Q: How can a small protein grip a patch made largely of prolines, valines and other nonpolar side chains, with a few charges among them? That is the problem posed by this site on a putative acetyltransferase from Pseudomonadota.

The target is: MTITRLNPAEPAAQILLAGLSMHLADLYGYQVDLARSTQAMQQPNVHFLGVRQDGELVGCGAVKLVEGAEAYGEIKAVFVAEAQRGRGHSRAIMQALEAHLRSVDIQLARLATGTRQPEAVALYVSLGYTPCAPFGGQQADDLTVFMQKPLGDA

The starting 65-residue minibinder is: MRKSREEIVREALEEFLRSPLYQEVVERLERGEYSPEEAEELARALFLYLIMRVEFRLEQEEARR

Here is the predicted structure of the unmutated complex.
């Protein structure tokens, strides 16, 4: 298993991002515009990673660097192909994104995930994430879980 | 009027029990979608999550003072 930077526009990455969009549509009934999502992942303040198993791209994840009085990384777009789930890929992606934040001296990771994704919430709890207030102008609602994790030196 | 700690705990528990997060896990357990090991991991994580939600709500109330 290798984790490296990934071009969000390459065909294999597009398949993963489309899979994530379909998964969210199935769970919550809203549509995620793939072109807009791709453009968001291409912004200079976004670090987009792919995970490969035996040369095949099987998962991805991103972190957006947010500046301000308390800088933080917003973890986004963590997704693993269905056939590859349960193999620790999401945990490895999260750990790589957290390592990136530490390498650029950002000591706070934040994320928003849906209440219909209990396995994701369980993963984040196991990684040391705790509930927090909404951030980045997002609104509290019954479908969204906001979590954060202070990052220290490893 | 300020909420008591007991009211905050009760509200957080009620919120959790009504949440899709809890309901989804219960429904999937009833359908047999988890191995015993997966069910234990989820139960442990959700219990910890509930405790952390309670602590978060209590911290929010203290910050209003």
């Amino acid at each position: 298993m290798t984790i490296t930077r990934l071009n969000p526009a390459e065909p294999a990455a597009q398949i993963l991002l489309a899979g994530l969009s379909m998964h969210l549509a199935d769970l919550y009934g809203y549509q995620v515009d793939l072109a807009r999502s791709t453009q968001a992942m291409q912004q200079p303040n976004v670090h987009f990673l792919g995970v490969r198993q035996d040369g095949e791209l099987v998962g991805c994840g991103a972190v957006k660097l947010v500046e301000g009085a308390e800088a933080y990384g917003e973890i986004k777009a963590v997704f693993v192909a269905e056939a590859q789930r349960g193999r620790g890929h999401s945990r490895a992606i999260m750990q790589a994104l957290e390592a990136h934040l530490r390498s650029v001296d950002i000591q706070l990771a934040r994320l928003a995930t849906g209440t219909r994704q209990p396995e994701a919430v369980a993963l984040y709890v196991s990684l040391g994430y705790t509930p927090c207030a909404p951030f980045g102008g997002q609104q509290a609602d019954d479908l969204t879980v906001f979590m954060q994790k202070p990052l220290g030196d490893a | 009027m300020r909420k008591s700690r007991e009211e905050i705990v009760r509200e957080a528990l009620e919120e959790f029990l009504r949440s899709p997060l809890y309901q989804e896990v219960v429904e999937r357990l009833e359908r047999g979608e988890y191995s015993p090991e997966e069910a234990e991991e989820l139960a442990r994580a959700l219990f910890l999550y509930l405790i952390m939600r309670v602590e978060f709500r209590l911290e929010q109330e203290e910050a209003r003072r």

A: It has to cover the nonpolar surface while accommodating the charges. The binder's second helix lies against target P118, its third reaches across target V125 and P131, and its R28 and Y34 meet target E119. Residues numbered above 100 are the target's, and all others named here are the binder's. Every structure and binding effect here is computed rather than measured.

Q: Take the best design so far as the template. Could P20->E give it a tighter hold on the target?

A: No, the predicted hold stays similar. P20, in the second helix, only grazes T115, D142 and L143. Glutamate forms a salt bridge with R116 and rests against L143, but the cost of taking charges out of water may cancel the benefit. The template keeps proline.

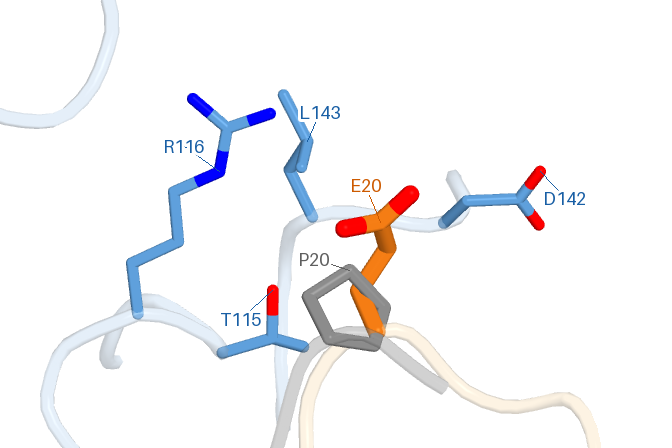
P20->E near target T115, R116, D142 and L143, with the old side chain gray, the new one orange and target residues blue. In every panel, a dashed line is a polar contact in that particular model; the text goes by what most predictions agree on, which may be fewer bonds.

Q: Is L48->F + F56->Y a gain, a loss or neutral for binding?

A: A predicted loss. In the third helix, L48 sits against V125, which phenylalanine hardly reaches. F56 covers P131, C132 and A133, whereas tyrosine retains only C132. P20 picks up a contact with D142, but both mutated sites lose packing, so either could be responsible. Neither mutation is kept.

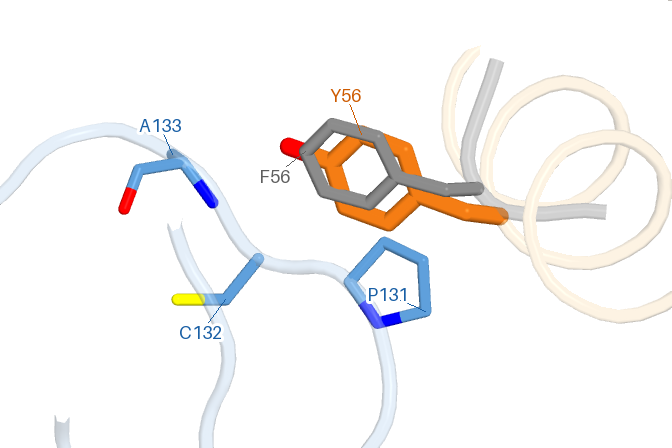
F56->Y beside target P131, C132 and A133.

Q: Does L21->F + L48->Y weaken or strengthen binding?

A: It is predicted to weaken it greatly. The template's L21 nestles against T115, P118 and V121, and L48 meets V125. With aromatic rings at both positions, the binder has no reliable placement, so there are no new contacts to interpret.

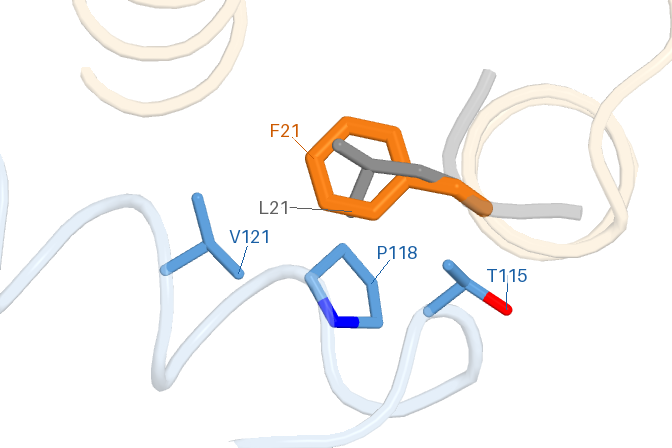
L21->F with target T115, P118 and V121.

Q: Could L21->F alone tighten the hold?

A: No, the modelled hold is far looser. The binding arrangement is again uncertain, so this mutation does the damage even with L48 intact. The space among T115, P118 and V121 probably suits a branched leucine better than a broad, rigid ring.

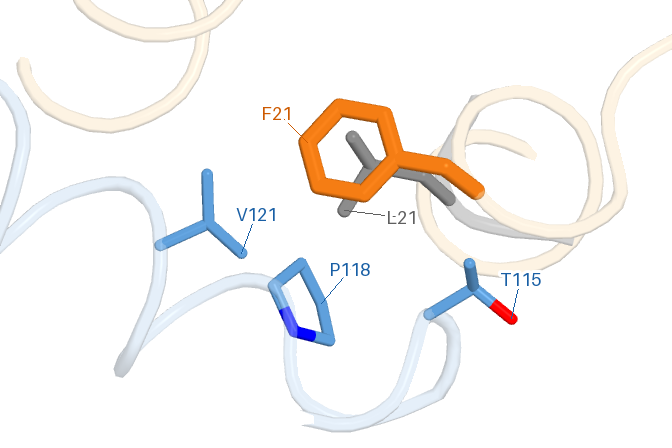
The single mutation L21->F among target T115, P118 and V121.

Q: How would you label R53->L: gain, loss or neutral?

A: A computed gain, and this mutant becomes the template. R53, in the third helix, lies against P131, while leucine only brushes it, so the contacts do not explain the improvement. Removing a long, charged side chain from beside a nonpolar patch may help.

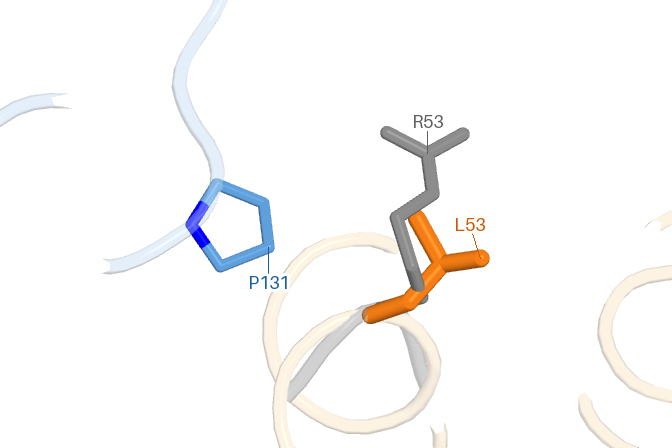
R53->L next to target P131.

Q: Is binding weaker or stronger with E24->V + A43->G?

A: Stronger, by prediction, and both mutations carry forward. In the template, E24 of the second helix forms a salt bridge with R116. Valine gives that up but packs against both R116 and P118, plausibly a better match for the proline's nonpolar ring. Position 43, in the third helix, has no lasting target contact before or after, although an indirect contribution from glycine cannot be excluded.

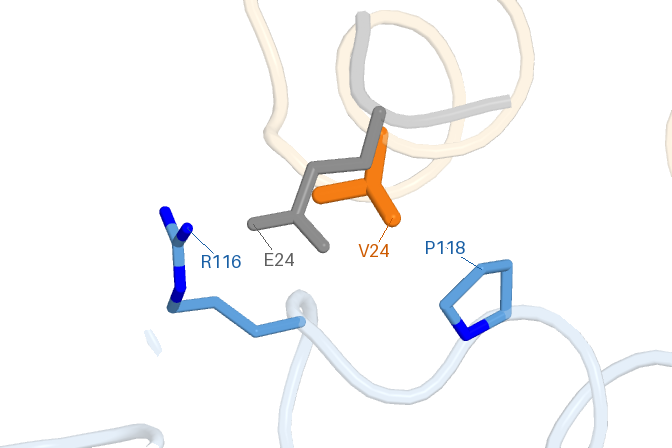
E24->V with target R116 and P118.

Q: Might V25->D + F56->W make the grip firmer?

A: No, a much looser grip is expected, and no dependable bound arrangement emerges. V25 normally touches P118, where aspartate would put a charge against a nonpolar ring. Tryptophan may also be too large for the place F56 occupies on the loop from P131 to A133. Their effects cannot be separated, and the template stands.

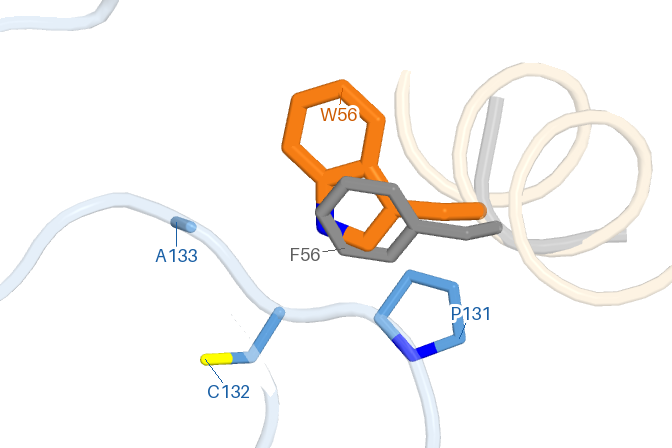
F56->W laid onto the template's pose, with target P131, C132 and A133.

Q: Does Y34->H + Y49->F count as gain, loss or neutral?

A: A large predicted loss, despite little change in the contacts. Histidine in the binder's loop keeps the hydrogen bond to E119. Phenylalanine in the third helix touches V121, V125, P131, V145 and M147, just as Y49 does. Elsewhere, A45 loses contact with V125. The shorter reach at 34 or the missing hydroxyl at 49 may matter, but the size of the loss is unexplained.

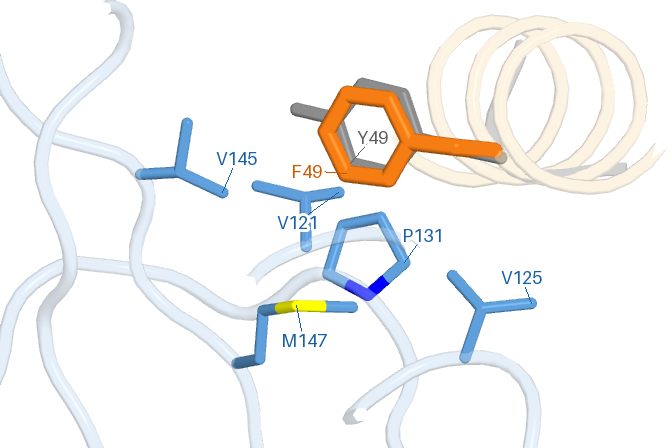
Y49->F among target V121, V125, P131, V145 and M147.

Q: Would V24->E + L42->H strengthen binding or weaken it?

A: Weaken it sharply, in the model. Restored E24 touches P118 but lacks valine's contact with R116. Histidine at 42, in the third helix, lies against E119 as leucine does, yet the hydrogen bond from Y34 to E119 disappears. A polar ring may disturb that neighborhood, though the reversal at 24 could share the blame.

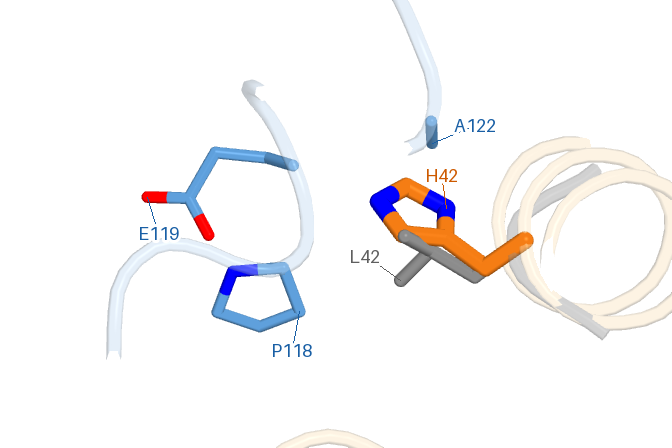
L42->H near target P118, E119 and A122.

Q: Could the binder hold on more tightly with R28->Q + Y49->L?

A: No, the computed hold is much looser, and the mutant cannot be placed with confidence. Neutral glutamine cannot reproduce the salt bridge from R28 to E119, and leucine lacks the broad ring that Y49 spreads over the nonpolar patch. Either change could be costly.

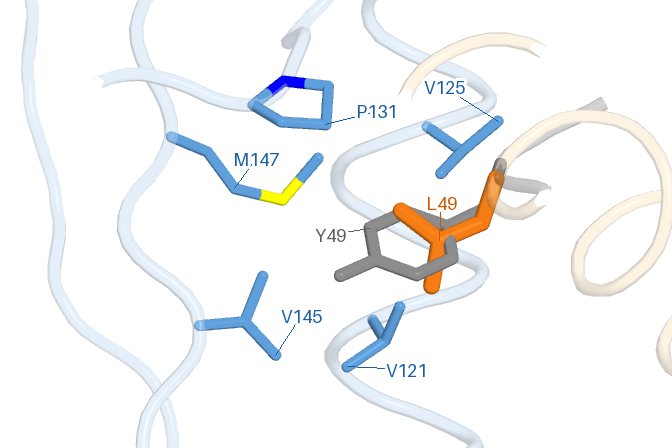
Y49->L with target V121, V125, P131, V145 and M147.

Q: And Y49->L by itself: gain, loss or neutral?

A: A large loss in predicted binding, even with R28 present. Leucine still reaches V125 and P131 but lets go of V121, V145 and M147. This suggests that the position needs tyrosine's reach to span the target's helix, loop and strand together.

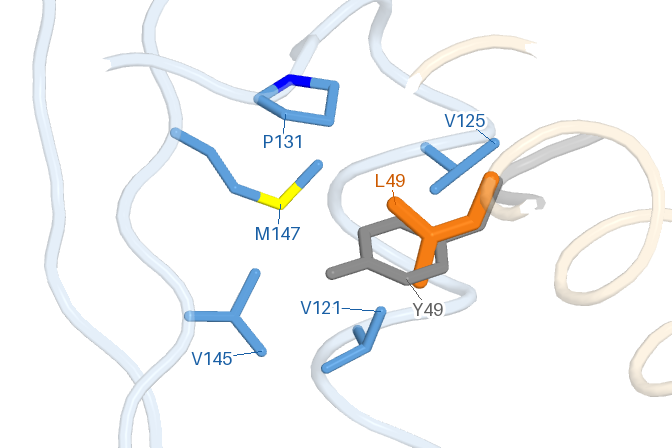
The single mutation Y49->L beside target V121, V125, P131, V145 and M147.

Q: Which way does L21->F + L42->Y move binding?

A: Toward far weaker predicted binding, with no trustworthy placement. In the template, L21 makes a backbone-to-backbone hydrogen bond with T115 alongside its nonpolar packing, and L42 rests on E119. Phenylalanine at 21 is harmful alone in the starting design, so this mutant says little about tyrosine at 42.

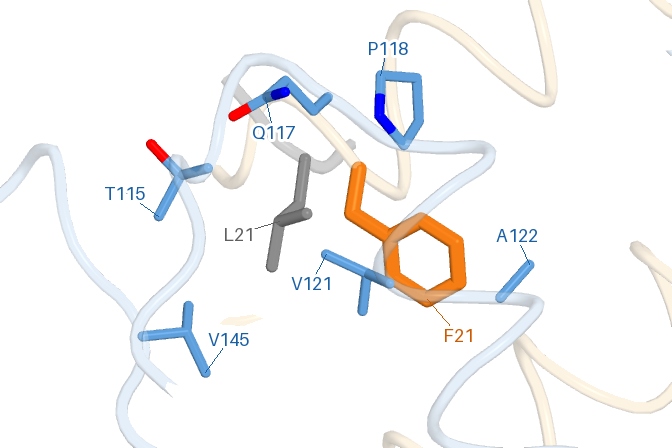
L21->F amid target T115, Q117, P118, V121, A122 and V145.

Q: Could V25->A + Q60->E give a tighter hold?

A: Yes, a tighter hold is predicted, and this becomes the template. Alanine keeps valine's contact with P118 using less bulk, and it generally favors a helix more. Position 60, in the third helix, makes no persistent target contact as either residue, though its new charge could act indirectly. Neither mutation can take sole credit.

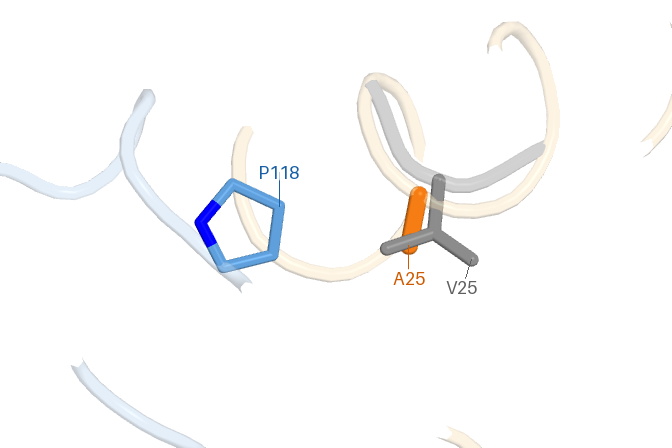
V25->A against target P118.

Q: What label fits L48->Y + F56->Y: gain, loss or neutral?

A: Loss, according to the prediction. Y48 touches V125 as leucine does. Y56 stays on P131 and C132 but trades packing against A133 for a hydrogen bond to its backbone. That bond may not repay the cost of stripping water from the hydroxyl, or the ring at 48 may fit less well. The template is unchanged.

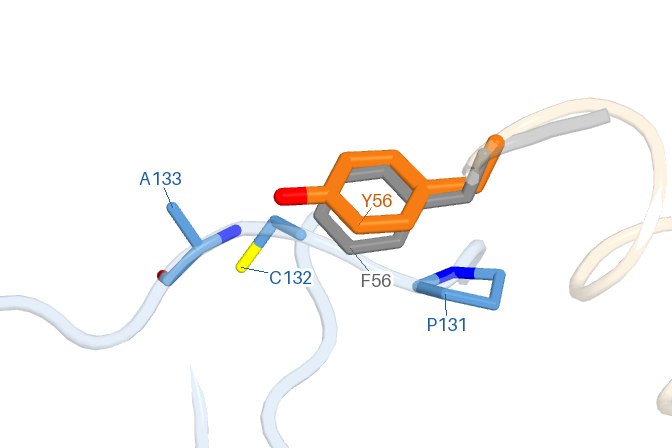
F56->Y alongside target P131, C132 and A133.

Q: Does L21->E + A45->V weaken or strengthen the interaction?

A: It greatly weakens the modelled interaction, leaving the binder's position unresolved. Glutamate would bring a charge to where L21 meets P118 and V121. A45, in the third helix, fits against A122 and V125, where a branched valine might crowd the target's helix. Both are plausible causes.

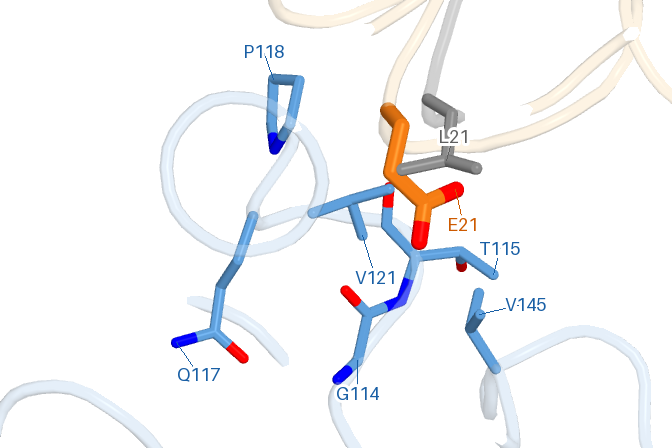
L21->E laid onto the template's pose, with target G114, T115, Q117, P118, V121 and V145.

Q: Would A25->K + Y34->N tighten the binder's grip?

A: No, the expected grip is far looser. Lysine only skims P118, where alanine packs. Asparagine scarcely reaches E119, losing tyrosine's hydrogen bond and packing, and A45 slips away from V125. A long, charged residue at 25 and a short one at 34 may both fit poorly, and neither is kept.

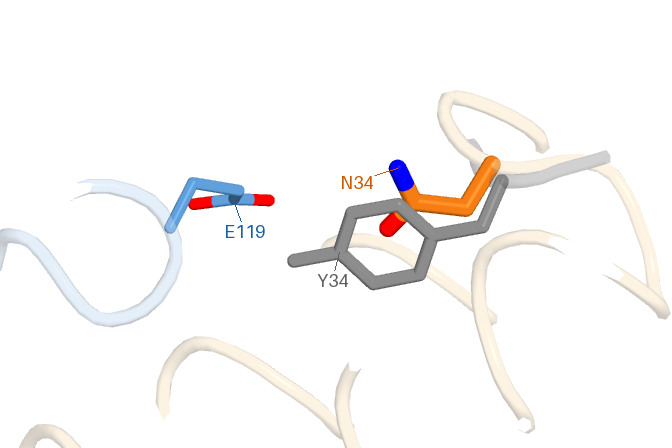
Y34->N beside target E119.

Q: Which design comes out best overall?

A: The one carrying E24->V + V25->A + A43->G + R53->L + Q60->E. It is predicted to bind far better than the start, with a confidently modelled interface.

Its sequence is: MRKSREEIVREALEEFLRSPLYQVAVERLERGEYSPEEAEELGRALFLYLIMLVEFRLEEEEARR

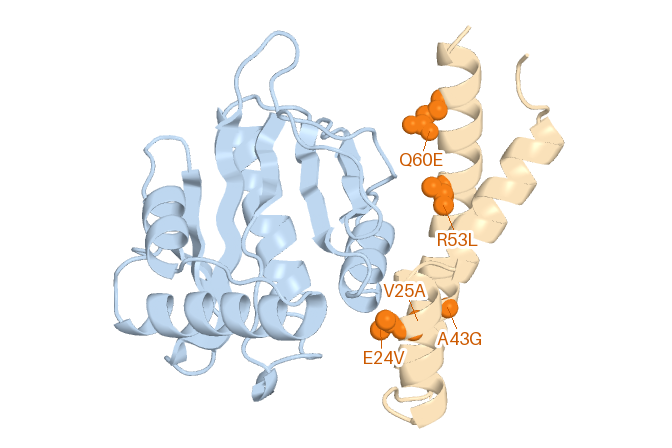
The final complex, with the target pale blue, the binder pale orange and side chains that differ from the start as orange spheres.

Q: So what does this target want from a binder?

A: The predictions favor a closely fitted nonpolar face on two helices. On the second helix, that means leucine at 21 against P118 and V121, its backbone bonded to T115, with compact V24 and A25 around P118. On the third, Y49 spans the patch formed by V121, V125, P131, V145 and M147. Nonpolar L42, A45, L48 and M52 pack alongside it, and F56 covers the loop from P131 to A133. Target E119 takes a salt bridge from R28 and a hydrogen bond from Y34.

The clearest things to avoid are phenylalanine at 21 and leucine at 49, each unfavorable alone. Paired mutations also caution, less certainly, against charges at 21 or 25, rings at 42 or 48, shorter residues at 34 and larger ones at 45 or 56. An added salt bridge or hydrogen bond does not guarantee better predicted binding, so the safer course is to preserve the nonpolar fit and the partners of E119.